# Tuning a minibinder against a DUF3067 protein

The starting design is a helical minibinder of 91 residues that sits mainly against loops of its target, a DUF3067 domain-containing protein from Synechococcales. All structures and outcomes here are computed, not measured: a model judges binding from predicted interfaces.

Target sequence: MATGPLTAAEVCALLQQRWGASYDVHLIQRRRRIYLQIMWCYLEQLSFPLDESTYMARLMDLVETVNQLGKGEAVRTWLRTTTDRPRLGKALSLPLL

Starting design: GLEELFEELPDELDHFEMDEFMERFVEVAERNIGEAAPYVYLIIRKLVEQFGLTFEQIMQVAEDLIEDGLEELGEIFKREARRYFEELAAQ

Structure prediction before any mutation:
């Protein structure tokens, strides 16, 4: 089990291990809460709007924010243990705050 | 209803907009299941043409709905998916 700050490489590896693709990951704010959200689209999909370098840069920024919130371990644990999967029409979300 | 929902559907959606549309579609379709089939076909067409989904990926969408307890809607997705891809193959 990895410890310390969450890294973009670690998240990408977990997505690949769990669901076989580099799923699009976002931080969103609704009302006064922040959520980590895994979307139904993924980098390897032809219609995906970002290239790999842009995808990774955004993931690095996301992970930095997660670590600043002190939530790296929560995200790491959730990615390993959630029984849900990314899918169209039902956002896979983890509340961070 | 379903007609009004689809009147608001733009010609092009990004993946967030598609996710939100699908969520709303499921809610409305549950209440209007007898009318759903032609609208399901339109969703399948958009998923294939705009988002590049394969038949297998659309069947997984249907299975996800069944797993969530929406068996009738999921079966409609399966039926309309078969129809769409058979028509595509027929030229």
């Amino acid at each position: 089990m990895a410890t310390g700050p969450l890294t973009a490489a670690e998240v990408c590896a977990l997505l690949q291990q769990r669901w076989g693709a580099s799923y699009d990951v976002h931080l969103i704010q609704r009302r006064r809460r922040i959520y980590l959200q895994i979307m139904w689209c993924y980098l390897e999909q032809l219609s995906f709007p970002l290239d790999e370098s842009t995808y990774m840069a955004r993931l690095m920024d996301l992970v930095e924010t997660v670590n600043q919130l002190g939530k790296g371990e929560a995200v790491r644990t959730w990615l390993r243990t959630t029984t849900d999967r990314p899918r169209l029409g039902k956002a896979l979300s983890l509340p961070l705050l | 209803g379903l007609e009004e929902l689809f009147e608001e559907l733009p010609d092009e959606l990004d993946h967030f907009e598609m996710d939100e549309f699908m969520e709303r579609f499921v809610e409305v379709a549950e209440r209007n299941i007898g009318e759903a089939a032609p609208y399901v076909y339109l969703i399948i067409r958009k998923l294939v043409e705009q988002f590049g989904l394969t038949f297998e990926q659309i069947m997984q969408v249907a299975e996800d709905l069944i797993e969530d307890g929406l068996e009738e809607l999921g079966e409609i997705f399966k039926r309309e998916a078969r129809r769409y891809f058979e028509e595509l193959a027929a030229q």

The binder's helix 2 lies along target Met39, Trp40, Leu88 and Gly89, while helix 3 and the following loop also meet Trp40. On helix 4, Gln57 hydrogen-bonds to target Tyr42, Asp64 forms a salt bridge with target Arg85, and Asp68 pairs with target Arg87 and Lys90.

Each step mutates the best design so far, called the parent, and is compared with it.

## Step 1: M18I, D19N and E49Q

On helix 2, Met18 rests against target Trp40, and Asp19 touches target Met39 and Trp40 while hydrogen-bonding to the Gly89 backbone. Glu49, on helix 3, has no steady contact. What do M18I, D19N and E49Q do?

Result: The design ranks higher and becomes the parent. Ile18 and Asn19 keep those contacts, and Gln49 stays off the interface. A branched side chain and a neutral amide may suit the greasy surroundings of target Trp40, though no mutation can be credited alone.

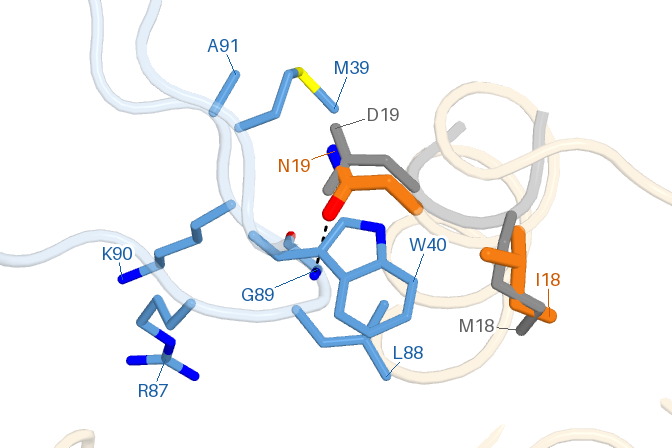
D19N and M18I near target Met39, Trp40 and Gly89, with old side chains gray, new ones orange and target residues blue. Only one of the repeated predictions is pictured each time, with dashes for its possible hydrogen bonds; the text goes by what most predictions agree on, which may be fewer bonds.

## Step 2: D64N, L65E and D68L

On helix 4, Asp64 pairs with target Arg85, Asp68 pairs with target Arg87 and Lys90, and Leu65 grazes that Arg87. How do D64N, L65E and D68L fare?

Result: The variant ranks far lower and cannot be placed reliably. Two acids facing a positive loop are gone, and the new glutamate apparently cannot stand in for them.

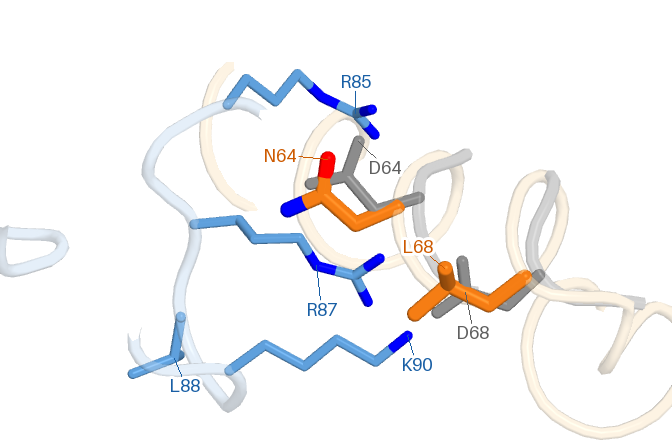
D68L and D64N, overlaid on the parent's pose, near target Arg85, Arg87 and Lys90.

## Step 3: F16A, N19E and E67D

Binder Phe16 touches target Met39, Asn19 bonds to the target's Gly89 backbone, and in this parent Glu67 pairs with target Arg85. What follows from F16A, N19E and E67D?

Result: It ranks lower, and its placement is uncertain. Lost aromatic packing, a charge at position 19 or the shorter reach of Asp67 could each contribute.

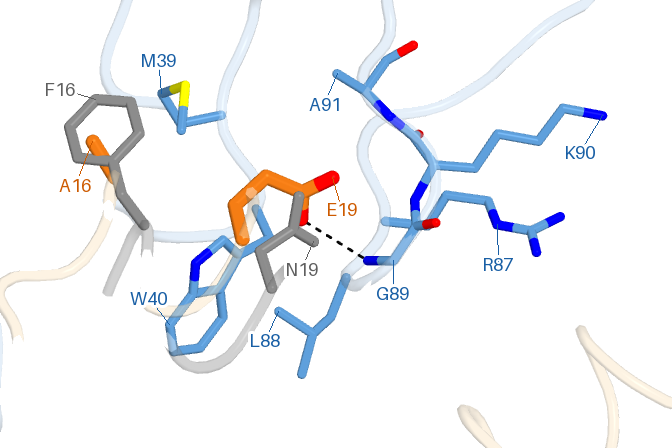
N19E and F16A beside target Met39, Trp40 and Gly89.

## Step 4: H15V and E23Q

On helix 2, His15 lies against target Trp40, Cys41 and Ser47, with a backbone hydrogen bond to Trp40 and a further bond to Ser47. Binder Glu23 touches target Gly89. What about H15V and E23Q?

Result: The pair ranks lower. Val15 keeps the backbone bond but loses target Ser47. Gln23 gains a bond to the target's Gly89 backbone, and Glu67 a salt bridge to target Arg87. Valine may fill histidine's space too poorly for those gains to compensate.

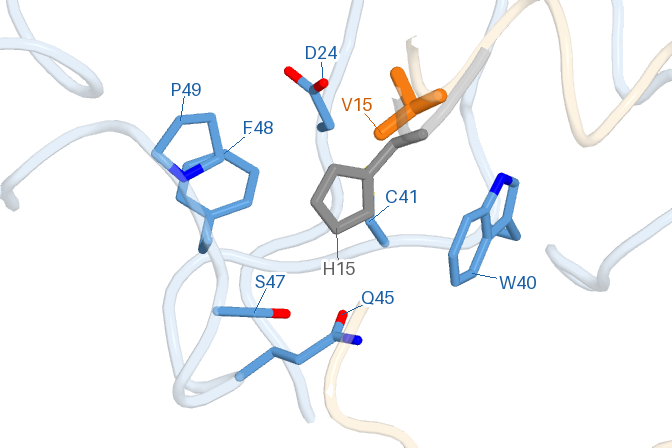
H15V near target Trp40, Cys41 and Ser47.

## Step 5: H15M, D64R and E67W

Binder His15 sits against target Trp40, while Asp64 and Glu67 both pair with target Arg85. Where do H15M, D64R and E67W leave the design?

Result: Far lower in rank, with no dependable pose. Both acidic partners of target Arg85 disappear, and Arg64 probably repels it.

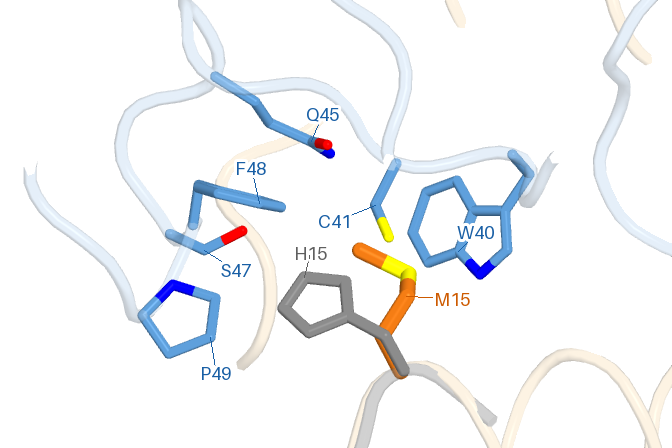
H15M, overlaid on the parent's pose, near target Trp40, Cys41 and Ser47.

## Step 6: H15E, F16E and I58L

Binder His15 and Phe16 cover target Met39 through Cys41, whereas Ile58, on helix 4, has no lasting contact. What comes of H15E, F16E and I58L?

Result: This variant ranks lower. Glu15 bonds to the target's Cys41 backbone but approaches target Asp24, where like charges may repel. Glu16 bonds to target His26 yet offers less nonpolar surface than a ring. Leu58 stays clear of the target.

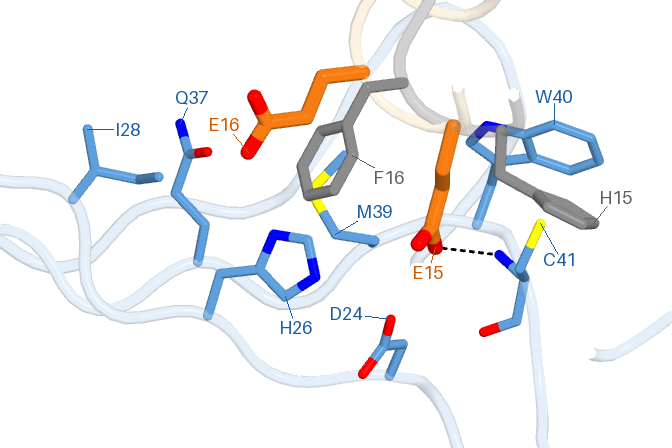
H15E and F16E with target Asp24, His26 and Met39.

## Step 7: H15N, E23Q and D68P

Binder His15 meets target Trp40, Glu23 meets target Gly89, and Asp68 pairs with target Arg87 and Lys90. How does the design respond to H15N, E23Q and D68P?

Result: It ranks far lower, and no clear pose emerges. Proline is a plausible cause, since it removes an acid and tends to disrupt helices.

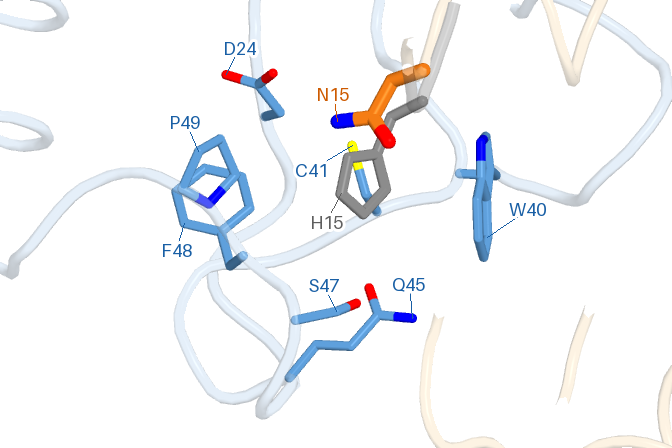
H15N, overlaid on the parent's pose, beside target Trp40, Cys41 and Ser47.

## Step 8: H15N, N19D and Q57M

Binder His15, Asn19 and Gln57 hydrogen-bond to target Ser47, Gly89 and Tyr42, respectively. What happens with H15N, N19D and Q57M?

Result: The combination ranks lower. Asn15 loses target Ser47, and Met57 trades its hydrogen bond for packing against target Gln45. Asp19 keeps its contacts, and binder Glu20 gains a salt bridge to target Arg30. Reduced packing at 15, lost polarity at 57 or the restored charge at 19 may outweigh that gain.

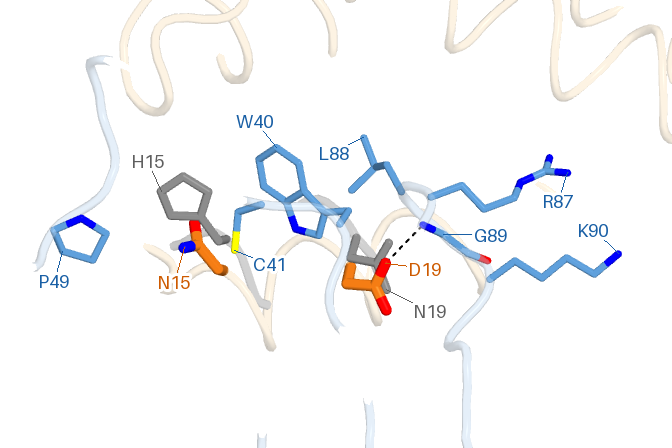
H15N and N19D near target Trp40, Cys41 and Gly89.

## Step 9: Q50M and L65K

Gln50, on helix 3, only brushes target Ser47, as Leu65 does target Arg87. What is the effect of Q50M and L65K?

Result: The design ranks far lower and has no trustworthy placement. Such light contacts do not explain the drop, although Lys65 may be repelled by the target's positive loop.

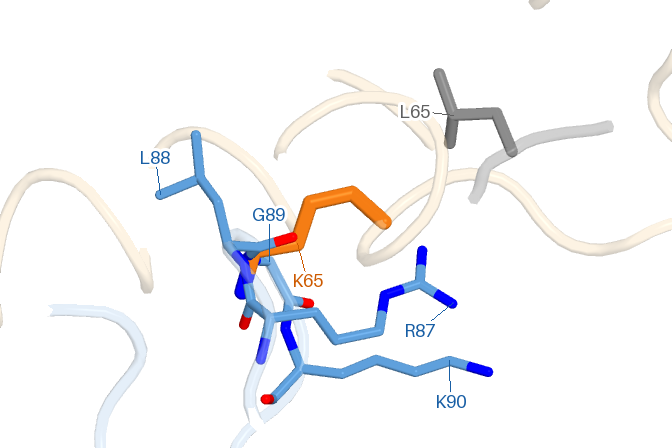
L65K, overlaid on the parent's pose, near target Arg87 and Lys90.

## Step 10: H15S, N19D and Q57S

Binder His15 and Asn19 both touch target Trp40, and Gln57 bonds to target Tyr42. How do H15S, N19D and Q57S compare with the parent?

Result: They rank lower. Ser15 retains target Trp40 but loses Cys41 and Ser47, and binder Ser57 scarcely reaches target Tyr42. Asp19 keeps its contacts. Serine is probably too short at one or both sites.

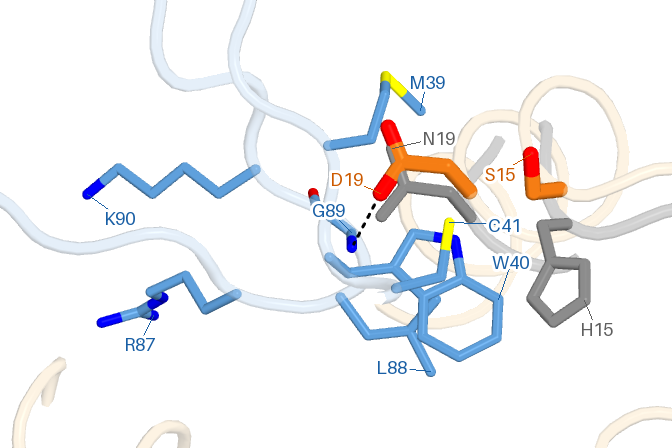
N19D and H15S beside target Met39, Trp40 and Cys41.

## Step 11: H15E, F16R and N19F

Binder His15, Phe16 and Asn19 cluster around target Met39 and Trp40, with Asn19 also bonding to the target's Gly89 backbone. What do H15E, F16R and N19F bring?

Result: The variant ranks lower despite new contacts. Arg16 bonds to target His26 and Gln37, Phe19 reaches target Lys90 and Ala91, and Glu23 bonds to that alanine's backbone. The likely costs are the lost Gly89 bond and Glu15 lying near target Asp24.

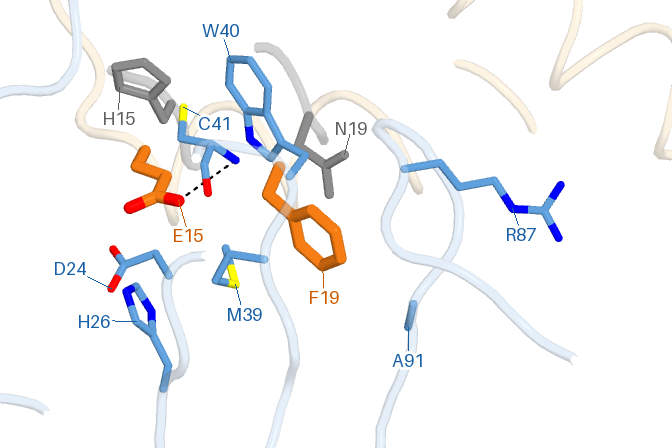
H15E and N19F with target Asp24, Trp40 and Ala91.

## Step 12: L47M and D64Q

Leu47, on helix 3, leans on target Leu88. Asp64 pairs with target Arg85 and touches Arg87. Where do L47M and D64Q land?

Result: They rank far lower, leaving the pose unresolved. Neutral glutamine cannot form a salt bridge, a likely cost, though Met47 may also disturb packing.

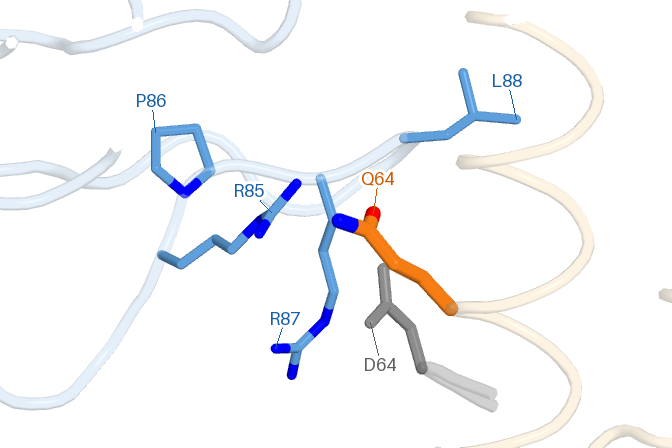
D64Q near target Arg85 and Arg87.

## Step 13: F16Y, D64N and D68L

Binder Phe16 contacts target Met39, while Asp64 and Asp68 engage target Arg85, Arg87 and Lys90. What happens under F16Y, D64N and D68L?

Result: The design ranks far lower, without a reliable pose. It shares both acid replacements with step 2, which points toward lost charge pairing and says little about tyrosine.

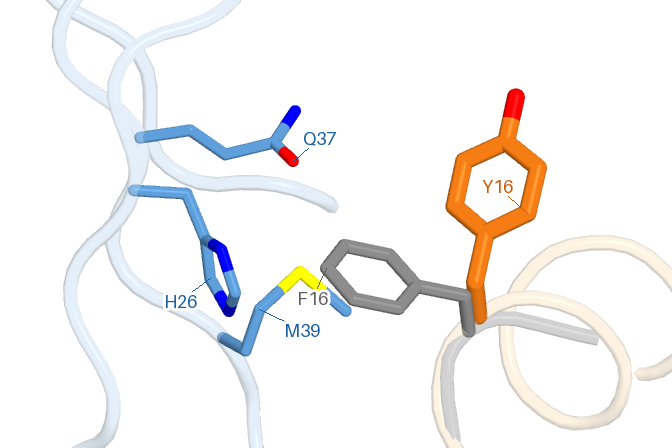
F16Y, overlaid on the parent's pose, near target His26, Gln37 and Met39.

## Step 14: N19L and V61M

Binder Asn19 bonds to the target's Gly89 backbone, and Val61, on helix 4, lightly touches target Leu88. How do N19L and V61M perform?

Result: This pair ranks far lower, and its position on the target is unclear. Leucine's side chain cannot hydrogen-bond, and the longer Met61 might crowd target Leu88.

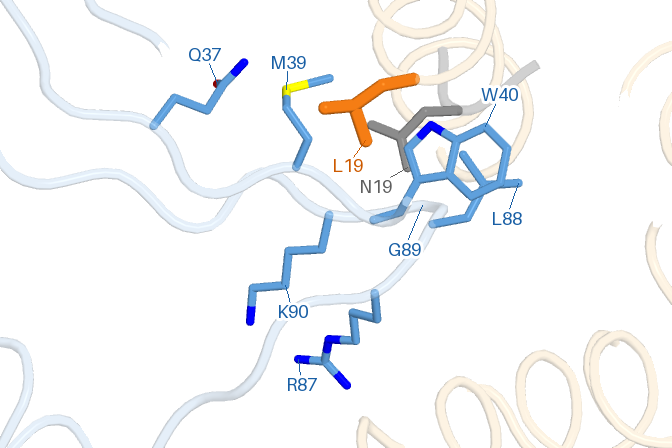
N19L beside target Met39, Trp40 and Gly89.

## Step 15: H15Q and F55L

Binder His15 touches target Trp40, Cys41 and Ser47, while Phe55, on helix 4, makes no consistent target contact. What do H15Q and F55L change?

Result: The design ranks lower. Gln15 keeps target Trp40 and Cys41, loses Ser47, and adds Met39 and a bond to Asp24. These contacts give no clear explanation; the histidine ring may matter, or Phe55 may support the binder's fold.

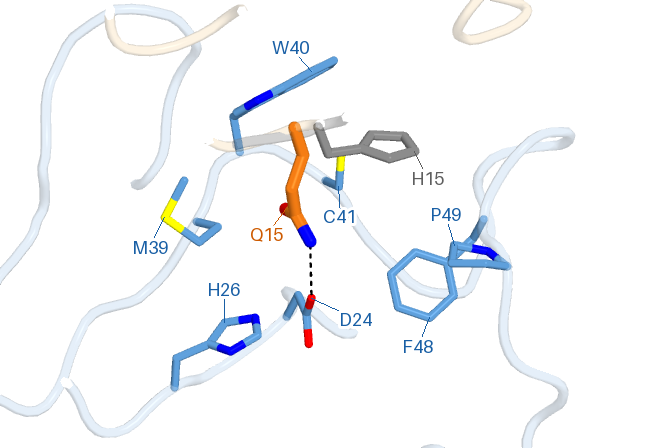
H15Q with target Asp24, Met39, Trp40 and Cys41.

## Step 16: F16W, E23P and L53D

Binder Phe16 meets target Met39, Glu23 meets target Gly89, and the loop residue Leu53 rests on target Trp40. What follows from F16W, E23P and L53D?

Result: The variant ranks far lower and cannot be positioned with confidence. Proline may distort helix 2, aspartate puts charge into a nonpolar contact, and tryptophan may be too bulky.

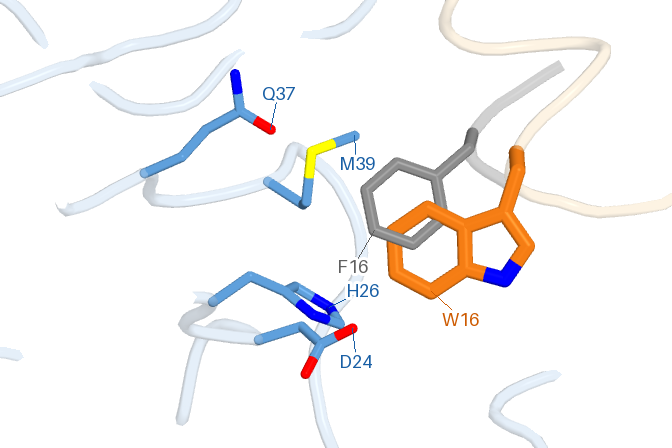
F16W, overlaid on the parent's pose, beside target His26, Gln37 and Met39.

## Step 17: H15L, F16Q and M22W

Along helix 2, His15 touches target Trp40, Phe16 touches target Met39, and Met22 covers target Leu88 and Gly89. How do H15L, F16Q and M22W fare?

Result: They rank lower, with the pose in doubt. The reshaped helix face may fit less closely, but the effects cannot be separated.

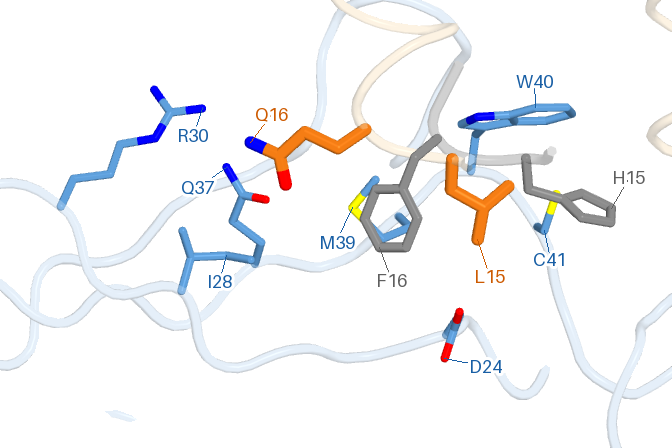
H15L and F16Q near target Gln37, Met39 and Trp40.

## Step 18: E23Q and Q57E

Binder Glu23 lies against target Gly89, and Gln57 hydrogen-bonds to target Tyr42. What comes of E23Q and Q57E?

Result: The design ranks far higher and becomes the parent. Glu57 now touches target Gln45 and hydrogen-bonds to the backbones of target Leu46 and Ser47, as well as the Ser47 side chain. Gln23 still touches target Gly89.

Elsewhere, Ile18 reaches target Leu88, and Asn19 adds packing against target Gly89 and a bond to the Lys90 backbone. Phe51 leaves target Trp40 and His15 leaves target Ser47, so those contacts appear dispensable.

A carboxylate readily accepts hydrogen bonds from backbone NH groups and a serine hydroxyl, making Glu57 a plausible contributor. Neither mutation is tested alone, however.

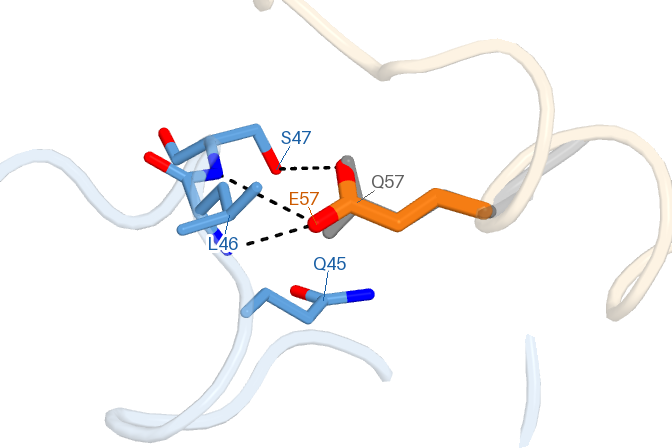
Q57E, with the binders superimposed, beside target Gln45, Leu46 and Ser47.

## Step 19: M22Y and D64Q

Binder Met22 covers target Leu88 and Gly89, and Asp64 pairs with target Arg85 while touching Arg87. What do M22Y and D64Q do?

Result: The variant ranks far lower. Gln64 keeps target Arg87 but loses the salt bridge, and Tyr22 retains only target Leu88. Ile18 loses that leucine, and Asn19 loses a bond to the target's Ala91 backbone. Missing charge and a bulky ring may together loosen the predicted hold on this loop.

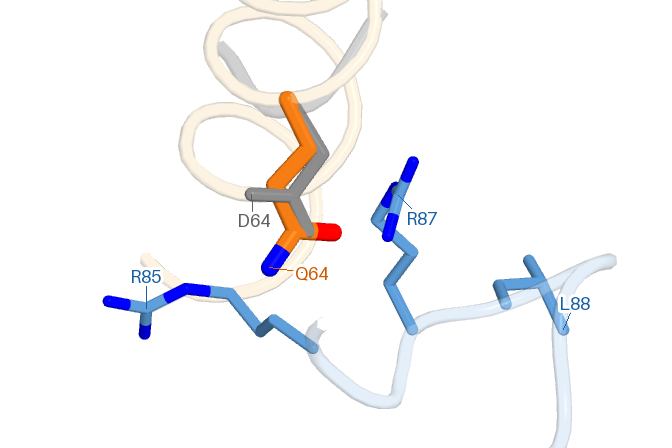
D64Q with target Arg85, Arg87 and Leu88.

## Which design ranks highest?

The design from step 18 does, carrying M18I, D19N, E23Q, E49Q and Q57E. It ranks far higher than the start, and its interface is predicted with confidence.

Final design: GLEELFEELPDELDHFEINEFMQRFVEVAERNIGEAAPYVYLIIRKLVQQFGLTFEEIMQVAEDLIEDGLEELGEIFKREARRYFEELAAQ

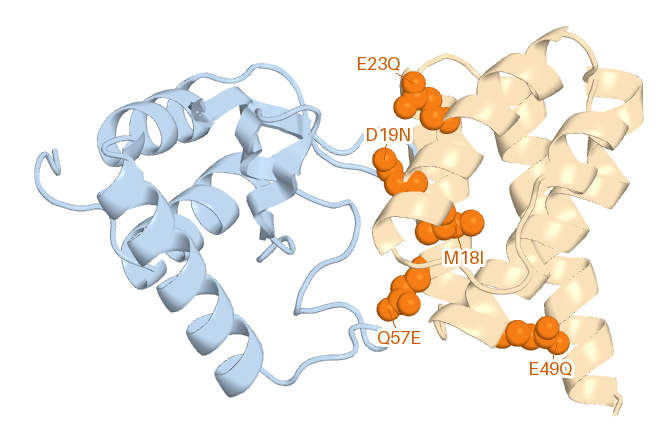
The whole final complex, with the target pale blue, the binder pale orange and side chains that differ from the start as orange spheres.

## What does this target want from a binder?

The predictions favor nonpolar cover for target Met39, Trp40 and Leu88, supplied by binder Phe16, Ile18, Met22, Leu47, Leu53 and Val61. They also favor histidine at binder position 15, against target Trp40 and Cys41. Every variant replacing it ranks lower, though always with other mutations present.

The target's loop backbones appear to suit polar partners: a small neutral amide at binder position 19 for target Gly89 through Ala91, and glutamate at 57 for target Leu46 and Ser47, seen together with binder Gln23. Acids at binder positions 64, 67 and 68 complement target Arg85 and Arg87, and every variant lacking Asp64 ranks far lower.

Because the mutations come in groups, the cautions are inferences too. The predictions argue against removing those acids, adding positive charge beside them, placing an acid near target Asp24, putting proline in the contacting helices, or giving up the backbone bonds of binder Asn19 for hydrophobic bulk.